# Changing an antibody Fv against a DUF6894 family protein

The target was a DUF6894 family protein from Mesorhizobium, or possibly one domain of it. Its site combined a helical face, strand residues and loops, offering hydrophobic side chains among many charged ones.

Target sequence: MPRFFFDLADDGEIHPDTEGVDLPTLESVENEATRALLEIVKDQKSHGFREVAFRVRDQASQLFVVKVTFELSREVRDG

Starting Fv: VH: EVQLVQSGAEVKKPGESLKISCKGSGYSFTHSYIGWVRQMPGKGLEWMGVIFPQISDTRYSPSFQGQVTISADKSISTAYLQWSSLKASDTAMYYCARRSLLLPSPEDPDGMDVWGKGTTVTVSS VL: QSVLTQPPSASGTPGQRVTISCSGSSSNFEDDYVYWYQQLPGTAPKLFIYRNNNRPSGVPDRFSGSKSGTSASLAISGLRSEDEADYYCAASAGALSPTVFGTGTKVTVL

Here is the predicted structure of the unmutated complex.
Amino acid sequence: MPRFFFDLADDGEIHPDTEGVDLPTLESVENEATRALLEIVKDQKSHGFREVAFRVRDQASQLFVVKVTFELSREVRDG
Amino acid sequence: EVQLVQSGAEVKKPGESLKISCKGSGYSFTHSYIGWVRQMPGKGLEWMGVIFPQISDTRYSPSFQGQVTISADKSISTAYLQWSSLKASDTAMYYCARRSLLLPSPEDPDGMDVWGKGTTVTVSS
Amino acid sequence: QSVLTQPPSASGTPGQRVTISCSGSSSNFEDDYVYWYQQLPGTAPKLFIYRNNNRPSGVPDRFSGSKSGTSASLAISGLRSEDEADYYCAASAGALSPTVFGTGTKVTVL
């Protein structure tokens, strides 16, 4: 079963995955990356912006990136 | 095998500091979250907070915010729960529990599926 | 503070079916997943049900979970003496989201 590595980017800081996960298909890898990324950002308490991504690779090359960007922008009243 | 090993029982006096530990083994520590759960004598389970050690993202129950510090050292696969000044009301059993983030199969559990045996903290006044 | 309500106790004779309710007063209970934990006397809790109605490997199929609206339920069919324990429901939107535990139900086998 192929092994894939889920390097985590959190507001630009890279946290390498040194372990990897064995998954059967590229579709299952895409689905897992998406599900796990959304799990990290649930109930976000950040200051109005956060960008989190999985940079997924196999042993040879980077395959794809899944990214979530959260942004809360407030309008100034009485303008 | 997958397990969480917690530090031993503690007997303390009010006002003392304490740091207890939870060491994971048999799994990828950075693919998971570590939660802390209090159980006062004869009472139910209370969620205290959680850490995602890969990025040190830490969240607290409102009841415990400012009362404890949750931290981790991913280089030694260990999470910590810490008090700066213990109270008699801190007397309880404290569990750590793992919750997986990266799942090998969509059929794998996403709850707190591995628990430590607990650390008993006794704070005598 | 939010808490999930469970009956304090439930009992049955061997072979009977016992059902434990779990009802939410949290603002988002309907959108949360429900989990169930068994705690045998003197031991740590063990995950018995995840995401409303799924069993981890090694949990007997006589344990089942369900969720409808603001209520969830754990059913134990074919009750056995080893099922005598405390059972806690829990609700969570996600792993970094707060987990709300139920008040706990002591199951007694008569």

Binder residues are marked HC (heavy chain) or LC (light chain), and unmarked residues belong to the target. Numbering is sequential along each chain. All structures and outcomes were computed rather than measured, so real binding may differ.

At the start, HC CDR2 lay against L8, H15 and I40, HC CDR3 followed the helix from E32 to I40, and LC CDR3 met E39, I40, K42 and D43. Each variant was compared with the parent sequence, the best design up to that point.

## HC F52→I + HC I55→K + LC L96→G + LC S97→D

This variant was predicted to lose much of its affinity. It could not be placed reliably on the target. In the parent, HC F52, HC I55 and LC L96 covered L8 and I40 between them, while LC S97 hydrogen-bonded to D43. Stripping hydrophobic cover and putting an acid beside D43 may both have hurt.

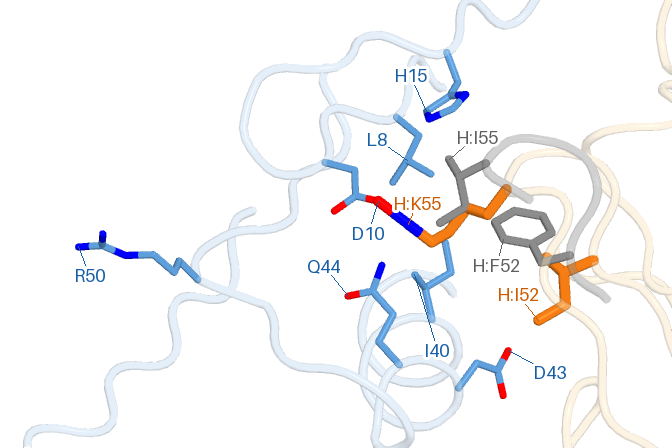
HC I55→K and HC F52→I near target L8, D10, H15 and I40, with old side chains gray, new ones orange and target residues blue. Each close-up shows one of several predicted models, with close polar atoms joined by dashes; the text goes by what most predictions agree on, which may be fewer bonds.

## HC Y33→I + HC Q54→R + HC L101→I + HC L103→F

The model indicated improved binding, and this variant became the parent sequence. HC F103 exchanged the leucine's contacts with R35 and the E32 hydrogen bond for packing against F6, L23, V29 and E32. HC R54 kept hydrogen bonds to H15 and reached L8 and the F6 backbone. HC I101 retained only A36, and HC I33 lost the tyrosine's marginal contacts. Broader aromatic packing may have helped, but no change was tested alone.

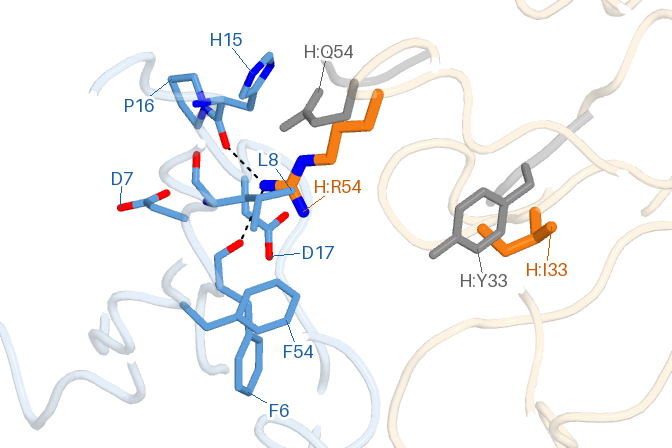
HC Q54→R and HC Y33→I with target F6, L8, H15 and P16.

## HC S28→H + HC I55→L + HC D57→P + LC S97→L

Computationally, this binder compared very unfavorably with the parent and had no dependable pose. The replaced serines had hydrogen-bonded to acids, HC S28 to E19 and LC S97 to E39, which a leucine side chain cannot do. HC I55 had packed against L8, H15 and I40. HC D57 only grazed I40, but proline there may have distorted the loop.

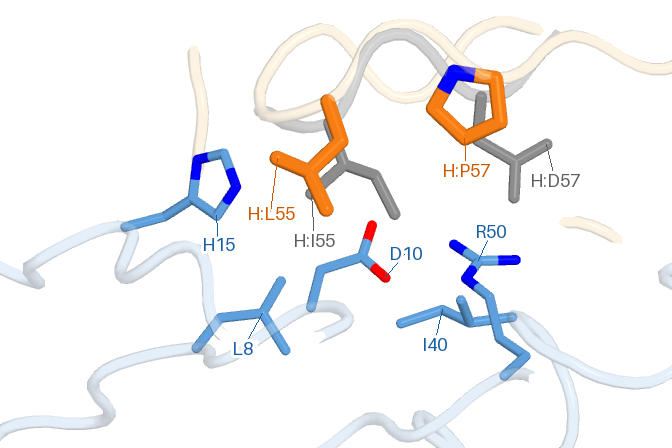
HC I55→L and HC D57→P laid onto the parent's pose, near target L8, H15, I40 and R50.

## HC P104→G + LC N52→D + LC G94→S + LC P98→N

This variant was expected to gain affinity and replaced the parent. Where glycine had only brushed E39, LC S94 hydrogen-bonded to its backbone and packed against E39 and K42, a plausible source of the gain. HC G104 gave up the proline's packing on E32, and LC positions 52 and 98 made no steady contact before or after. Elsewhere, HC F52 regained its starting contact with I40.

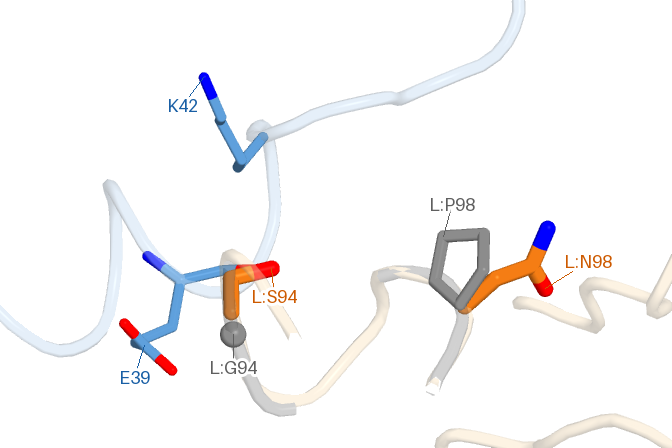
LC G94→S and LC P98→N, with the old binder laid onto the new pose beside target E39 and K42.

## HC R54→Q + HC S100→N

Modelled binding improved, and both changes were carried forward. The restored HC Q54 gave up the arginine's reach to F6 and L8, but hydrogen-bonded to the backbones of H15 and P16. A neutral amide can both donate and accept hydrogen bonds, which may suit exposed backbone. HC position 100 had no steady contact in either form, though an indirect effect remained possible.

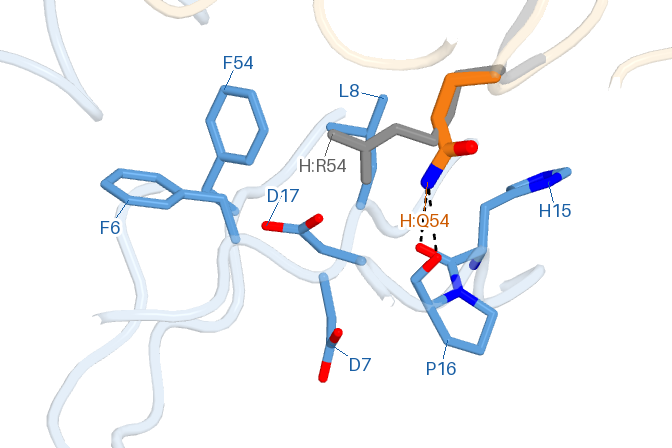
HC R54→Q with target F6, L8, H15 and P16.

## HC I55→A + HC L102→F

In the calculations, this binder fared far worse than the parent. HC F102 added V21 and F54 to the leucine's contacts with F6, E32 and A36. However, HC A55 kept only H15, losing L8 and D10, and neighboring HC F52 also left L8. Uncovering that strand may have outweighed the extra packing, or the larger ring may have displaced the binder.

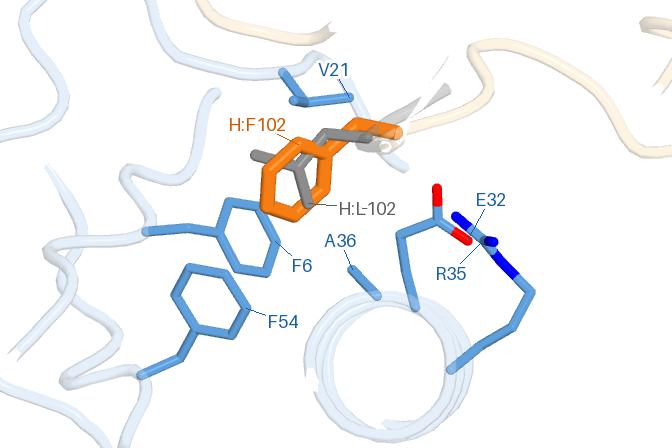
HC L102→F among target F6, V21, E32, A36 and F54.

## HC F52→Y + HC R59→K + HC I101→P + HC L102→K

A large loss of affinity was predicted, and no credible pose emerged. In the parent, HC F52 covered L8 and I40, HC R59 hydrogen-bonded to the I40 and K42 backbones, and HC I101 made a backbone hydrogen bond to R35. Proline lacks a backbone NH, and HC K102 brought charge where leucine had packed against F6 and A36. Either could have been disruptive.

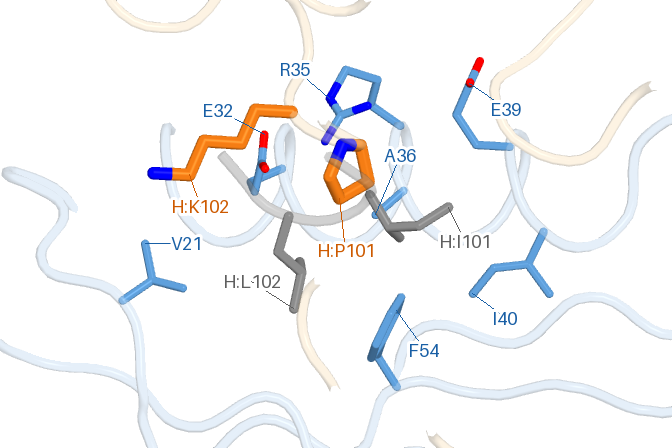
HC I101→P and HC L102→K laid onto the parent's pose, near target E32, R35, A36 and I40.

## HC S28→Y + HC L102→A

The model reported severely impaired binding and could not settle on a pose. Alanine was probably too short to fill the leucine's place against F6, E32 and A36. Tyrosine also added bulk where HC S28 had rested on E19, so the blame could not be assigned.

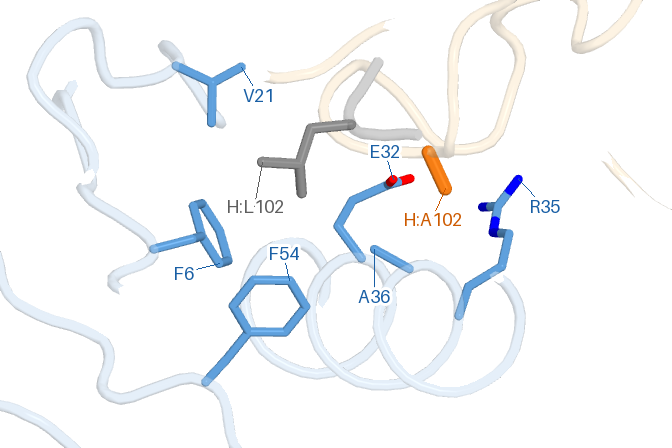
HC L102→A near target F6, E32 and A36.

## HC S28→T + LC R51→Q + LC S94→R + LC L96→D

Computationally, this variant bound far less favorably. LC R94 lost the serine's hold on E39 and K42, and LC D96 lost the leucine's packing on I40, a poor partner for a carboxylate. HC T28 still met E19, while LC Q51 shed a faint E39 contact. A new salt bridge from HC R99 to E39 apparently could not compensate.

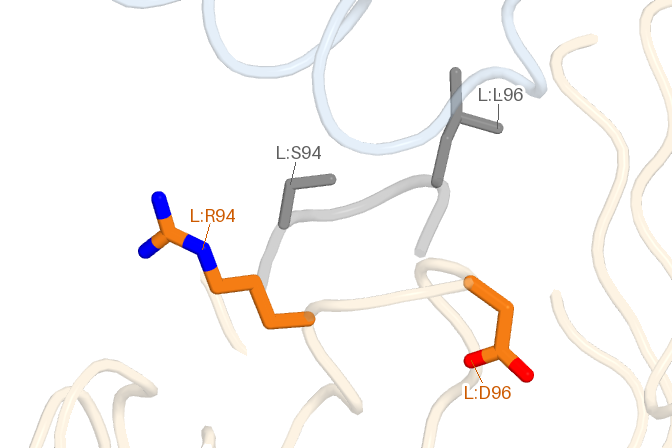
LC S94→R and LC L96→D, with the old binder laid onto the new pose and no target residue close enough to draw.

## LC A93→S + LC S97→T

This variant was expected to lose affinity. LC S93 packed against K42 as alanine had. LC T97 touched K42 and D43 but lacked the serine's hydrogen bond to D43, perhaps because its added methyl group turned the hydroxyl away. HC R59 also lost contact with Q44.

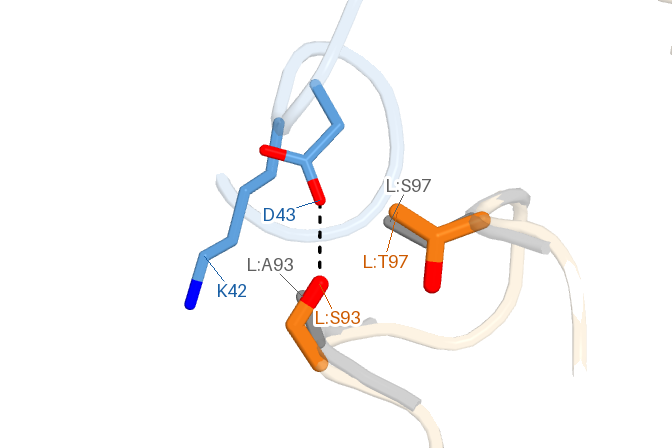
LC S97→T and LC A93→S beside target K42 and D43.

## HC I55→N + HC L102→R

Modelled binding was greatly impaired, and the binder's placement was uncertain. Both changes put polar groups where aliphatic side chains had packed, HC I55 against L8, D10 and H15, and HC L102 against F6, E32 and A36. Burying such groups probably cost more than any pairing with nearby acids could repay.

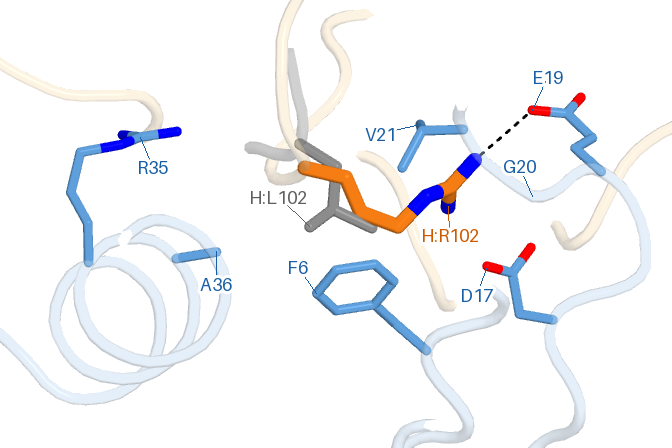
HC L102→R near target F6, V21, R35 and A36.

## HC F52→Y + HC R59→N + HC I101→N + HC L102→F

The computed comparison went strongly against this variant. HC Y52 preserved the packing on L8 and I40, but HC N59 lost all the arginine's steady contacts. HC N101 left A36 and I40 and scarcely reached R35. HC F102 shifted from the leucine's position to A36, E39 and I40, suggesting a rearranged loop. The salt bridge between HC D57 and R50 also disappeared.

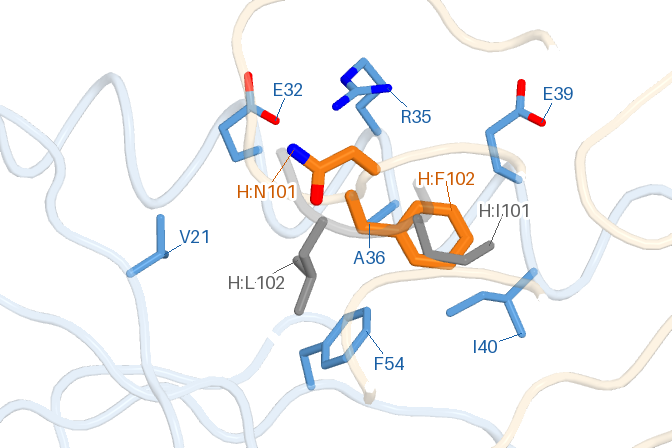
HC L102→F and HC I101→N near target R35, A36, E39 and I40.

## HC S28→T + HC D108→T + HC P109→N + LC S94→G

Affinity was predicted to fall. LC G94 lost the serine's hydrogen bond to the E39 backbone and only skimmed E39 and K42. HC T28 kept its E19 contact, and HC positions 108 and 109 had no steady contact either way. This agreed with the earlier gain that accompanied LC S94, without isolating its effect.

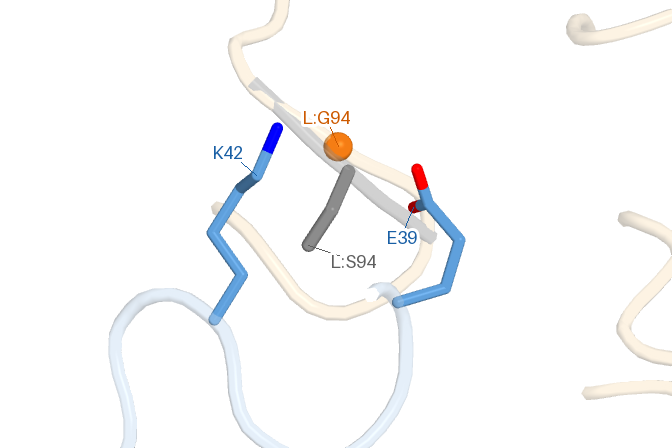
LC S94→G beside target E39 and K42.

## HC F52→Y + LC A95→L + LC L96→F + LC S97→L

The model returned much weaker binding. HC Y52 and LC F96 kept their predecessors' packing partners. LC L95 and LC L97 still touched E39 and D43, respectively, but the hydrogen bonds to both were gone, as was the salt bridge from HC D57 to R50. The added bulk seemed to loosen the polar contacts.

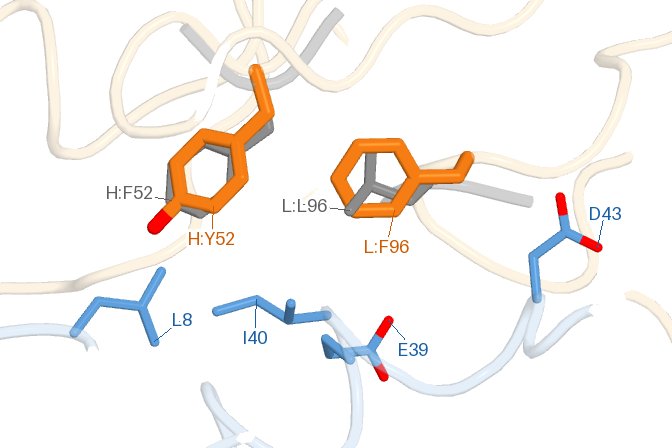
HC F52→Y and LC L96→F near target L8, E39, I40 and D43.

## HC F52→I + LC R51→A

Computationally, this binder fell far short of the parent. HC I52 reached I40 but no longer L8, and HC Q54 lost its hydrogen bond to P16. LC A51 gave up only a glancing contact with E39, so the loss of the ring spanning L8 and I40 was the likelier cause.

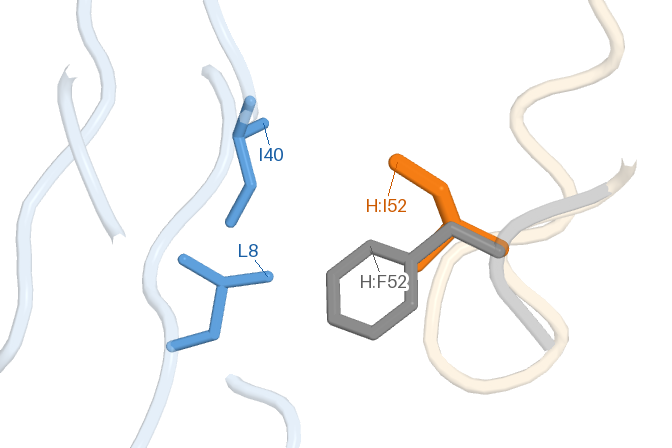
HC F52→I with target L8 and I40.

## The final design and what the target wants

The best design was the variant that introduced HC R54→Q + HC S100→N. Relative to the start, it carried HC Y33→I + HC S100→N + HC L101→I + HC L103→F + HC P104→G + LC N52→D + LC G94→S + LC P98→N. It was predicted to bind far better, with a confidently modelled interface.

Final Fv: VH: EVQLVQSGAEVKKPGESLKISCKGSGYSFTHSIIGWVRQMPGKGLEWMGVIFPQISDTRYSPSFQGQVTISADKSISTAYLQWSSLKASDTAMYYCARRNILFGSPEDPDGMDVWGKGTTVTVSS VL: QSVLTQPPSASGTPGQRVTISCSGSSSNFEDDYVYWYQQLPGTAPKLFIYRDNNRPSGVPDRFSGSKSGTSASLAISGLRSEDEADYYCAASASALSNTVFGTGTKVTVL

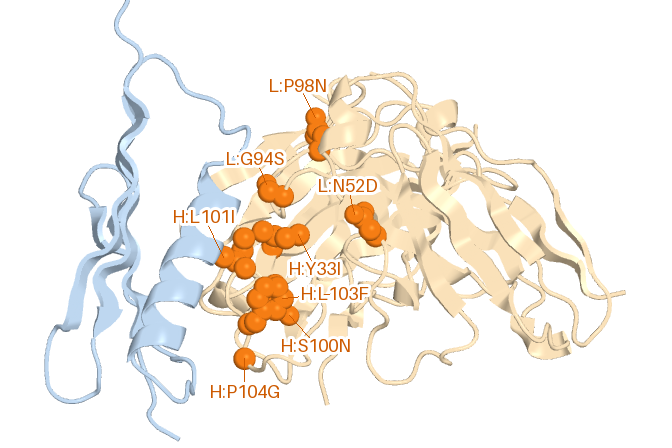
The final complex, with the target pale blue, the binder pale orange and side chains differing from the start as orange spheres.

The predictions favored a closely fitted hydrophobic center: HC F52 across L8 and I40, HC I55 against L8 and H15, HC I101 on A36 and I40, HC L102 against F6 and A36, and LC L96 on I40. HC F103 lay against R35 in the final pose.

Around this center, they favored hydrogen bonds from HC Q54 and HC R59 to target backbone, HC D57 paired with R50, and small serines at LC 94 and 97 for E39 and D43. They disfavored charging, shrinking or enlarging the central side chains and crowding LC CDR3. Because changes always came in groups, these preferences remained inferences at each single position.